Interviewer: The target is a bacterial peptidyl-prolyl cis-trans isomerase, and the binder is a nanobody.
The target's sequence: MKRIFSRRLALLLVAGIFSIAGCSDQPLIGGGGGETDTASGLVKTDILLGEGGVAAARRKVTVHYTGWLYDENAPENKGKKFDSSRDSGKPYSFQLGAGQVIKGWDVGVSGMKEGGRRTLTIPPGLGYGARGYSNMIPANATLIFDVEMLGVD
The binder's starting sequence: QVQLVESVGGLVQPGDSLRLSCAASGPTFSKYFVAWFRQVPGKEREFVSHIATDGFTKYADSVEGRFTISRDSAKRTVYLQMNTLAPEDTAAYYCAARDRYTLNYWDESRYDSWGQGTLVTVSS

Predicted structure:
Amino acid sequence: MKRIFSRRLALLLVAGIFSIAGCSDQPLIGGGGGETDTASGLVKTDILLGEGGVAAARRKVTVHYTGWLYDENAPENKGKKFDSSRDSGKPYSFQLGAGQVIKGWDVGVSGMKEGGRRTLTIPPGLGYGARGYSNMIPANATLIFDVEMLGVD
Amino acid sequence: QVQLVESVGGLVQPGDSLRLSCAASGPTFSKYFVAWFRQVPGKEREFVSHIATDGFTKYADSVEGRFTISRDSAKRTVYLQMNTLAPEDTAAYYCAARDRYTLNYWDESRYDSWGQGTLVTVSS
């Protein structure tokens, strides 16, 4: 039981250390988070699980988001910011699973609950691919997004 | 806000070509991302084409290979060259503009400035 360990348990070298590594595959999967799709390379990391309605295909969702180019050398892997709904203060709404957004969002936002916050690492095949976009998104770019689910209709 | 005015559309025959223009007035035309949308009466408005500030272009699948978007900074104008027109291309065509990059350039809600629209009719 991981709660047996206090911060001071380092002093004890006590058994019950650590097998925590196995639990790292216990992602925040409660219906919407913490799963890694190694076949596609999409990584979902729930920062906060929500408590409200669940984002599912054909539902209208409303989010705040920020997107960066992925940079393994940057803090939290967040390189150059390229877009954010927070810059205007206007949330963004879309129909989930309808192709209104890049594929990495249709897959990666699914299962989020209202009030939740999730980080998505989106490989190029689920983003802008080999073409990228203008001088803003390079060819074959991996993207990272923070998404806050504000509403599910 | 930029003001946008589409050229007059028209009535054409299947297989014909037509070029629409979208003239912009106001400051800093070079900063605008411009798109064309169209609406068949009774249907949702749909994305047609997009051009970025640096000339990068995107097209809806239904028009790619037939339509070409371009811009002329000296004339402050964006063009939509429509080739091989078919009856299903009959719609009101709108140009729209935004002065900053956005993730979802195909989403009409991302555009702040809109033309009045112009009707293109492809007869049978």
Every structure and every binding effect discussed here is computed, not measured, so experiments could tell a different story. How would binding to the target shift if the binder took on Y101K + L103F, both in CDR3?

Designer: It would probably strengthen, by a large margin. The binder's Tyr101 touches the target's Phe82, Asp83, Tyr133 and Met136, while Lys101 keeps only Met136. Leu103 already sits among greasy target residues; Phe103 reaches Tyr65, Val101, Ile102, Trp105 and Phe145, and its backbone still hydrogen-bonds to Asp83 and Tyr128. The pose also shifts. A larger aromatic side chain plausibly suits that pocket, but the two replacements come together, so neither earns the credit alone. Both enter the parent sequence.

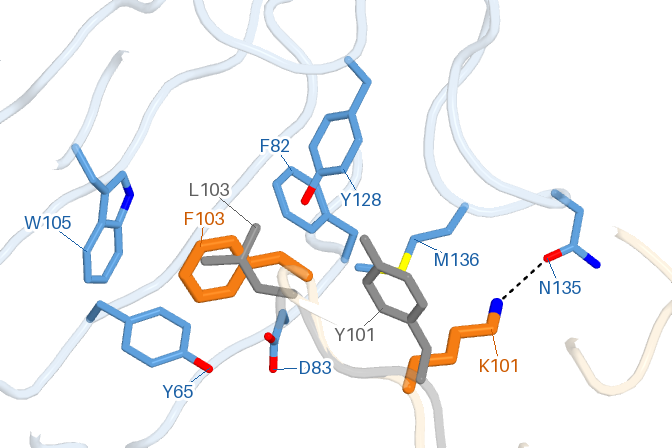
Y101K + L103F, with old side chains gray, new ones orange, and the target's residues, including Tyr65, Trp105 and Met136, blue. Only one of the repeated predictions is pictured each time, with dashes for its possible hydrogen bonds; the discussion ignores those that don't recur across predictions.

Interviewer: True or false: R110V, further along CDR3, makes the binder a weaker binder of the target.

Designer: True, the model expects it to become much weaker. Arg110 hydrogen-bonds to the target's Tyr65 and lies against Tyr92. Val110 only grazes Tyr92. The likely reason is polarity: valine's side chain cannot hydrogen-bond. Arg110 stays in the parent sequence.

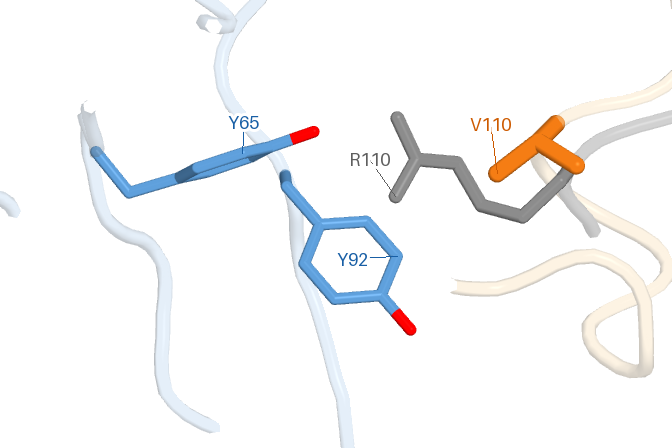
R110V beside the target's Tyr65 and Tyr92.

Interviewer: Would S109N, right next door, be considered an affinity-maturing change?

Designer: No, it is predicted to erode affinity, plainly though not drastically. Ser109 has only a light contact with the target's Tyr92, and Asn109 has no steady contact at all. The neighbouring Asp107 also loses its hydrogen bond to the target's Gln100. Asparagine's extra bulk may disturb that neighbour, though the contacts don't prove it. The parent sequence keeps Ser109.

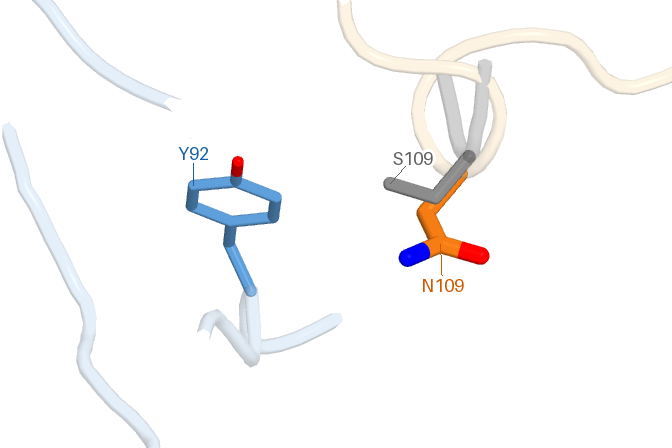
S109N near the target's Tyr92.

Interviewer: Is D107N, also in CDR3, likely to be harmful to binding?

Designer: Yes, likely harmful, to a plain degree. Asp107 hydrogen-bonds to the target's Tyr92 and Gln100. Asn107 still bonds to Tyr92 and to the backbone of Gln100, so its own contacts look healthy. The losses are elsewhere: Trp106 gives up its hydrogen bond to the backbone of Gln100, and Phe56 and Thr57 lose contacts with the target's Arg131. Losing aspartate's negative charge may be part of it. Asp107 remains.

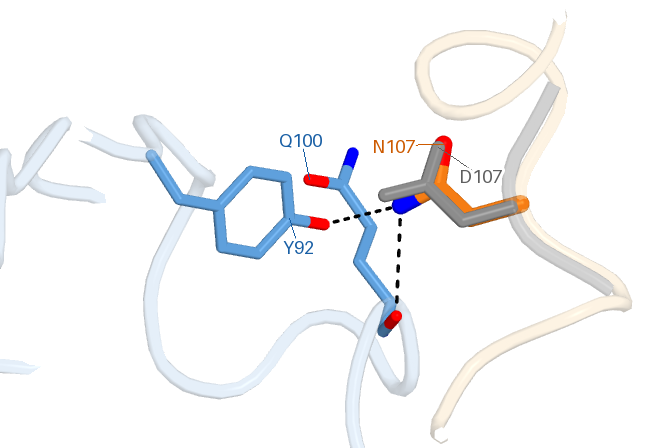
D107N with the target's Tyr92 and Gln100.

Interviewer: How would binding shift if the binder took on F56S + W106F, one in CDR2 and one in CDR3?

Designer: It would likely weaken, and by a lot. Phe56 lies against the target's Arg131, Tyr133 and Ser134. Trp106 covers Gln100, Val101, Ile102 and Tyr128 and hydrogen-bonds to the backbone of Gly99 and Gln100. The model can't place the new design reliably, so there are no new contacts to compare. Serine gives up an aromatic ring, and phenylalanine cannot make tryptophan's side-chain hydrogen bonds; which loss matters more is unresolved. The parent sequence is unchanged.

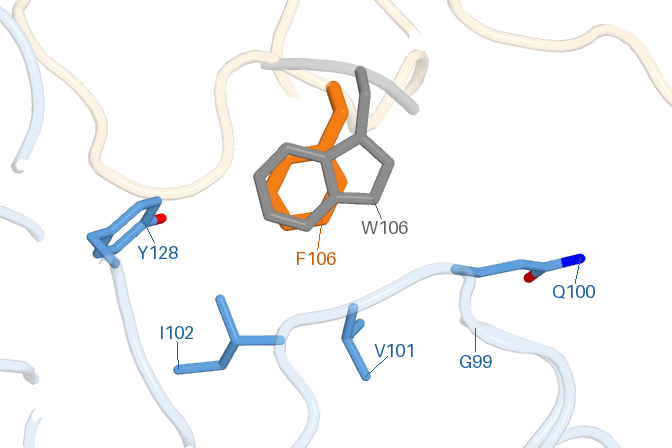
W106F around the target's Gly99, Gln100, Val101, Ile102 and Tyr128.

Interviewer: True or false: K58V, in CDR2, makes the binder a weaker binder.

Designer: False; it is predicted to become a stronger binder, by a plain margin. Lys58 makes no steady contact with the target, and Val58 adds only a faint touch on Arg131. New contact hardly explains the gain. A likelier reason is charge: the replacement removes a positive side chain from the neighbourhood of a positively charged arginine. Val58 joins the parent sequence.

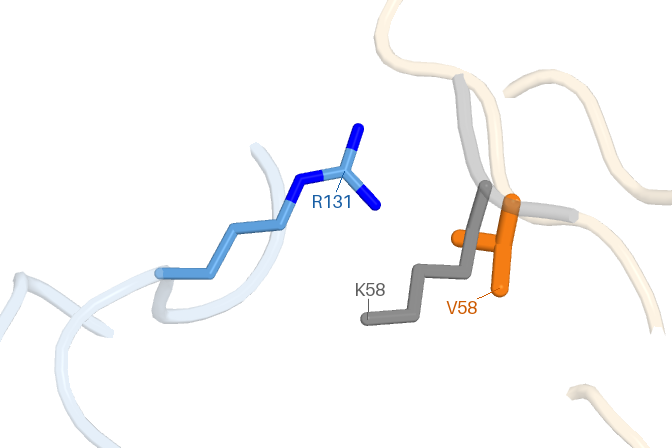
K58V near the target's Arg131.

Interviewer: Would F56Y + Y105R be considered an affinity-maturing change?

Designer: No, the model expects it to erode affinity severely. Phe56 in CDR2 rests on the target's Arg131, Tyr133 and Ser134, and Tyr105 in CDR3 rests on Tyr133. With both replaced, no trustworthy pose emerges. Arginine swaps an aromatic ring for a charged chain beside Tyr133, which may hurt, but the pair can't be separated. Both original residues stay.

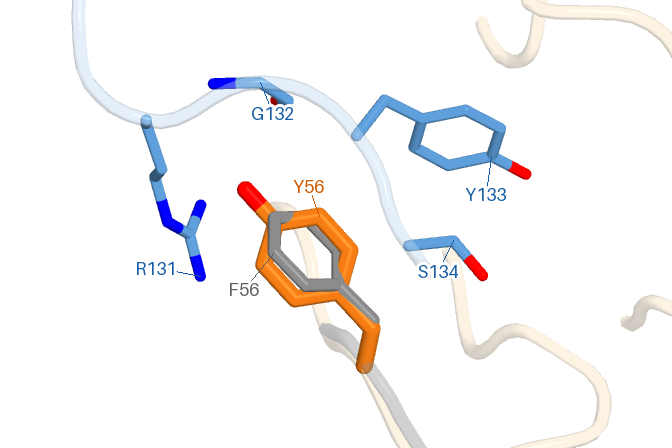
F56Y, laid onto the earlier design's pose, near the target's Arg131, Gly132, Tyr133 and Ser134.

Interviewer: Is K101P + F103I, back in CDR3, likely to be harmful to binding?

Designer: Yes, likely very harmful. Pro101 still touches the target's Met136, as Lys101 does. Ile103 reaches Phe82, Tyr128 and Phe145 but misses Tyr65, Val101, Ile102 and Trp105, and its backbone bond to Asp83 disappears. The pose shifts too, and Asn104 loses its bond to the backbone of Gln100. Isoleucine's smaller, non-aromatic side chain probably fills the pocket less well, though proline may share the blame. The parent sequence stands.

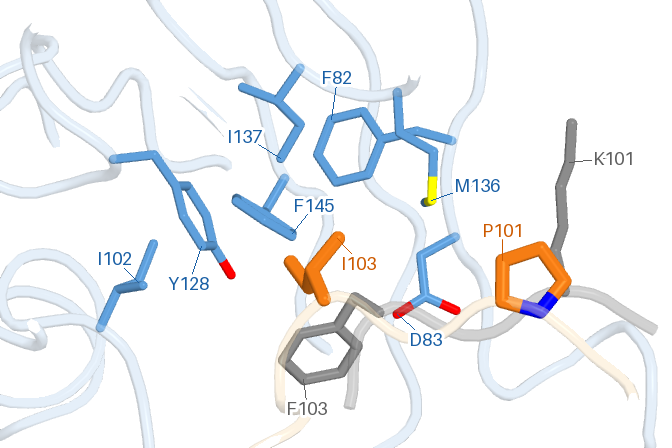
K101P + F103I among the target's Phe82, Asp83, Tyr128, Met136 and Phe145.

Interviewer: How would binding shift with K101G + F103M at the same two positions?

Designer: It would likely weaken, again by a lot. Met103 keeps much of what Phe103 has: contacts with the target's Tyr65, Ile102, Trp105 and Phe145, plus both backbone hydrogen bonds. It loses Val101. Gly101 has just a slight contact with Asp83 and Met136, and Asn104 and Trp106 each drop a hydrogen bond to the target's backbone. Methionine lacks an aromatic ring and glycine lacks a side chain, so either could contribute. Neither is kept.

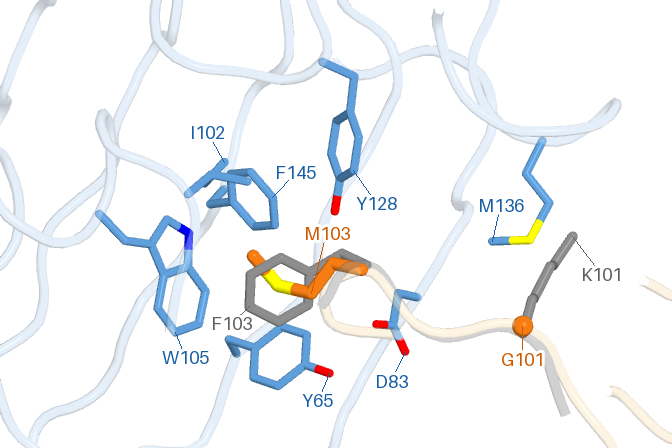
K101G + F103M with the target's Tyr65, Asp83, Trp105, Met136 and Phe145.

Interviewer: True or false: Y105I + W106Y, both in CDR3, makes the binder a weaker binder.

Designer: True, it is predicted to become plainly weaker. Ile105 still lies against the target's Tyr133. Tyr106 makes only light contact where Trp106 covers Gln100, Val101 and Ile102 and bonds to the backbone of Gly99 and Gln100. Lys101 gains a hydrogen bond to Asn135, but Asp54 and Asp107 each lose one. Tyrosine's smaller ring may cover less surface, though the pairing leaves that open. Tyr105 and Trp106 stay.

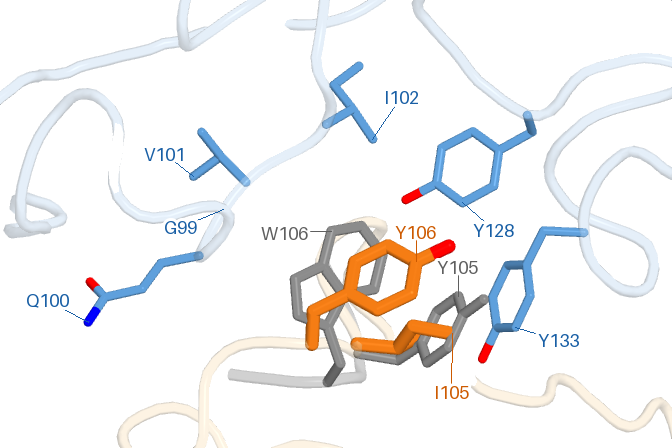
Y105I + W106Y near the target's Gly99, Gln100, Ile102, Tyr128 and Tyr133.

Interviewer: Would F103V + D107E, still in CDR3, be considered an affinity-maturing change?

Designer: No, the prediction is a plain loss of affinity. Val103 shifts to the target's Phe82, Tyr128, Tyr133, Met136 and Ile137, and its backbone keeps the bond to Tyr128 but not to Asp83. Glu107 touches Gln100 but makes neither of Asp107's hydrogen bonds, to Tyr92 and Gln100. Glutamate has the same charge, so its extra length may be the problem there. The two effects can't be divided, and the parent sequence holds.

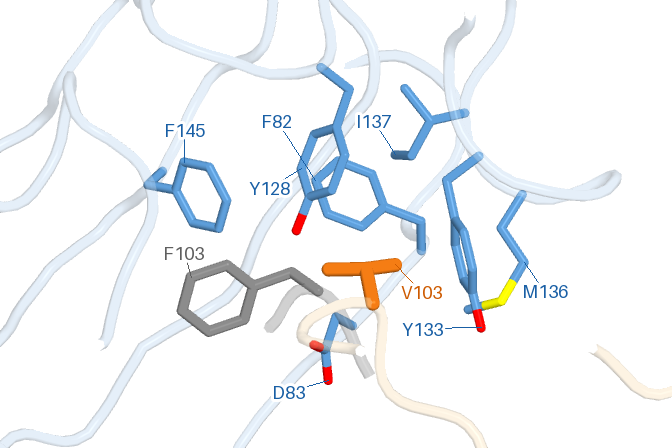
F103V among the target's Phe82, Asp83, Tyr128, Met136 and Phe145.

Interviewer: Is F56G, in CDR2, likely to be harmful to binding?

Designer: Yes, likely very harmful, and here the replacement stands alone. Phe56 covers the target's Arg131, Tyr133 and Ser134; Gly56 makes no steady contact with any of them. Losing the whole aromatic side chain is the simplest explanation. Phe56 remains.

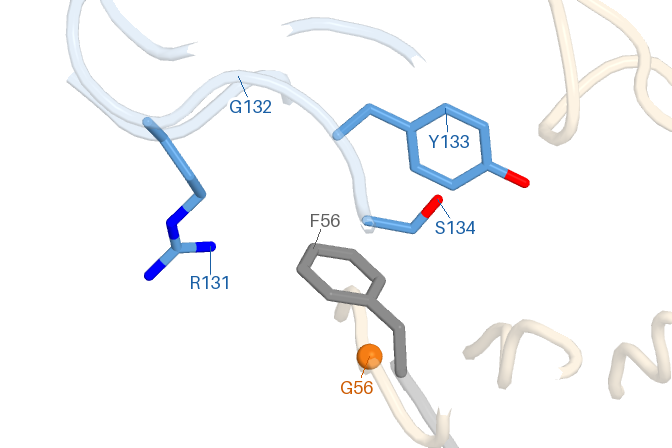
F56G by the target's Arg131, Gly132, Tyr133 and Ser134.

Interviewer: How would binding shift with H50T in CDR2 + S109R in CDR3?

Designer: It would likely weaken, by a large margin. His50 packs against the target's Tyr133 and hydrogen-bonds to it; Thr50 does neither steadily. Arg109 gains hydrogen bonds to Gln100 and the backbone of Ser93, yet Asp107 loses its own to Gln100. Threonine is smaller and not aromatic, which may explain the lost packing. The new arginine bonds evidently don't rescue the design, and the parent sequence carries on.

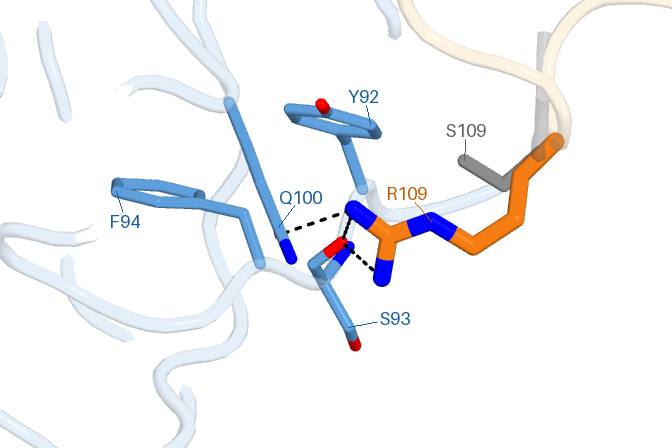
S109R near the target's Tyr92, Ser93, Phe94 and Gln100.

Interviewer: True or false: F103L + Y105P, in CDR3, makes the binder a weaker binder.

Designer: True, much weaker by the model's estimate. Leu103 touches the target's Phe82, Tyr128 and Phe145 but gives up Tyr65, Val101, Ile102 and Trp105, along with the backbone bond to Asp83. Pro105 still meets Tyr133. Asn104 and Asp107 each lose a hydrogen bond to Gln100. Leucine's lack of an aromatic ring fits the reduced contact, but proline's part is unknown. Phe103 and Tyr105 are retained.

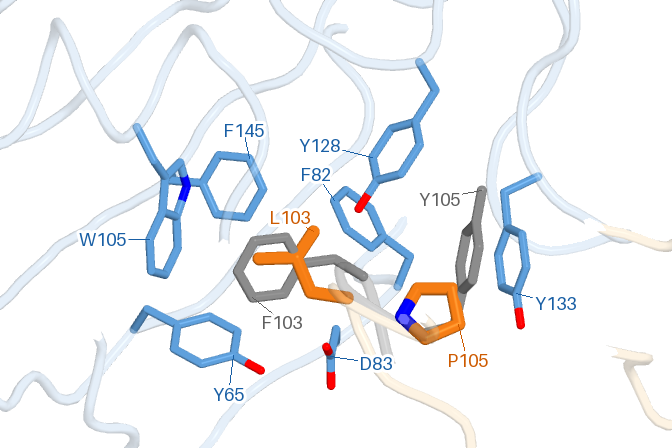
F103L + Y105P around the target's Tyr65, Trp105, Tyr128, Tyr133 and Phe145.

Interviewer: Would V58L in CDR2 + F103M in CDR3 be considered an affinity-maturing change?

Designer: No, affinity is expected to erode heavily. Val58 barely meets the target's Arg131, while Phe103 is buried among Tyr65, Val101, Ile102, Trp105 and Phe145. The combined design has no dependable pose, so the contacts can't explain the drop. Losing the aromatic ring at 103 is one plausible cause, but leucine at 58 isn't cleared. The parent sequence keeps Val58 and Phe103.

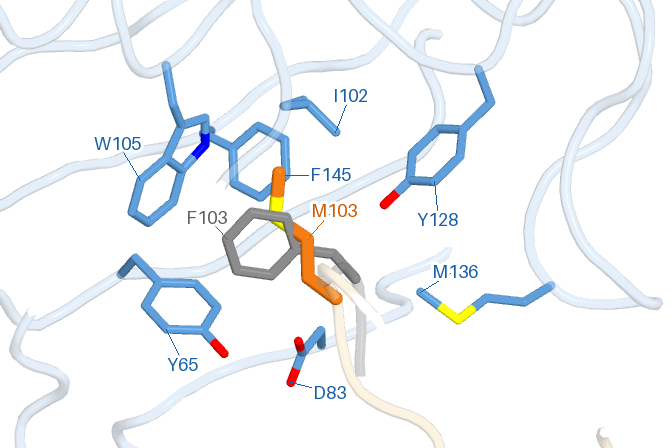
F103M, laid onto the earlier design's pose, near the target's Tyr65, Asp83, Trp105 and Phe145.

Interviewer: Is D54Q in CDR2 + N104Q in CDR3 likely to be harmful to binding?

Designer: Yes, likely very harmful. Asp54 hydrogen-bonds to the target's Ser134 and the backbone of Asn135; Asn104 bonds to Tyr92 and the backbone of Gln100. The model finds no reliable pose for the pair. Glutamine is longer than either original, and at 54 it also removes a negative charge, so these bonds may not survive. Which position dominates is unclear. Both originals stay.

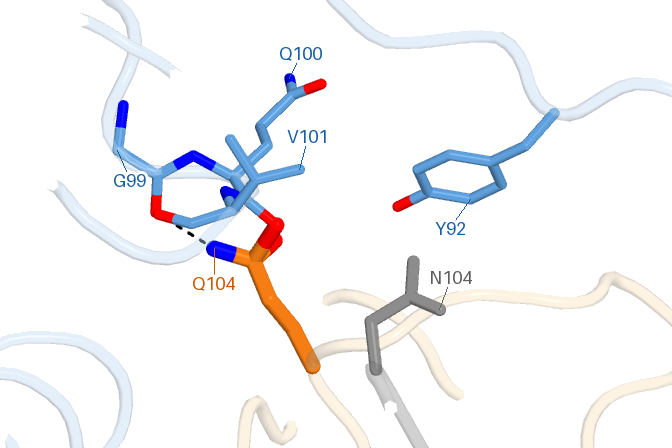
N104Q with the target's Tyr92, Gly99, Gln100 and Val101.

Interviewer: How would binding shift if the binder took on H50V, in CDR2?

Designer: It would likely weaken, by a large margin, with no second replacement to share the blame. His50 packs on the target's Tyr133 and hydrogen-bonds to it. Valine's side chain cannot make that bond, the likeliest reason for the loss, although the new pose is too uncertain to show contacts. His50 stays.

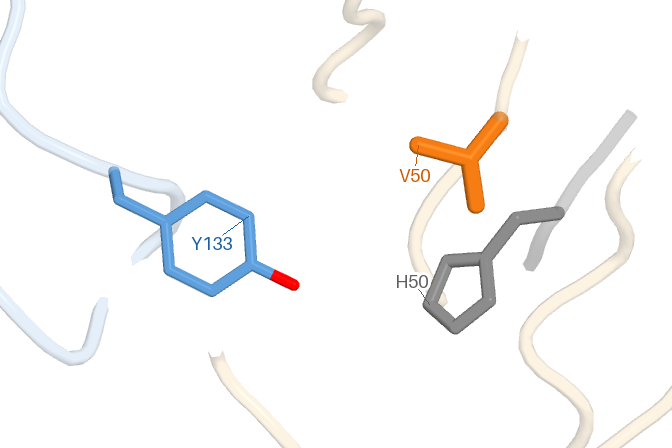
H50V facing the target's Tyr133.

Interviewer: Which design comes out best overall?

Designer: The parent sequence as it now stands, the start plus Y101K, L103F and K58V, with much stronger predicted binding than the start.
The best design's sequence: QVQLVESVGGLVQPGDSLRLSCAASGPTFSKYFVAWFRQVPGKEREFVSHIATDGFTVYADSVEGRFTISRDSAKRTVYLQMNTLAPEDTAAYYCAARDRKTFNYWDESRYDSWGQGTLVTVSS

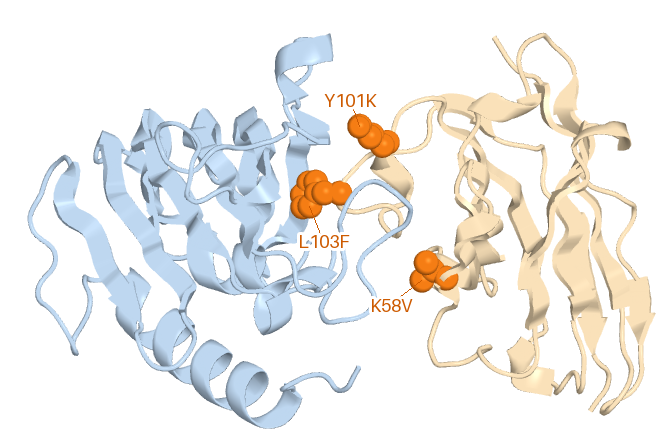
The whole complex, target pale blue and binder pale orange, with Lys101, Phe103 and Val58 as orange spheres.

Interviewer: So what does this target want from a binder?

Designer: The predictions favor an aromatic Phe103 in the pocket formed by the target's Tyr65, Val101, Ile102, Trp105 and Phe145. Leucine, isoleucine, valine and methionine all sit in weaker designs, though always alongside another difference. They also favor His50 and Phe56 against the target's Tyr133; H50V and F56G, each tested alone, look very costly.

Polar residues matter around the target's Tyr92 and Gln100. Keep Arg110, whose loss alone is predicted to hurt badly, and Asp107, where even asparagine does worse. Small Ser109 is better left alone. Trp106, Asn104 and Asp54 appear to want their present side chains for hydrogen bonding, and Tyr105 its ring, but those positions were changed only in pairs, so the evidence is softer.

Near the target's Arg131, avoid a positive charge at 58; valine is favored over lysine. At 101, lysine belongs to the best design, but its own contribution is never isolated.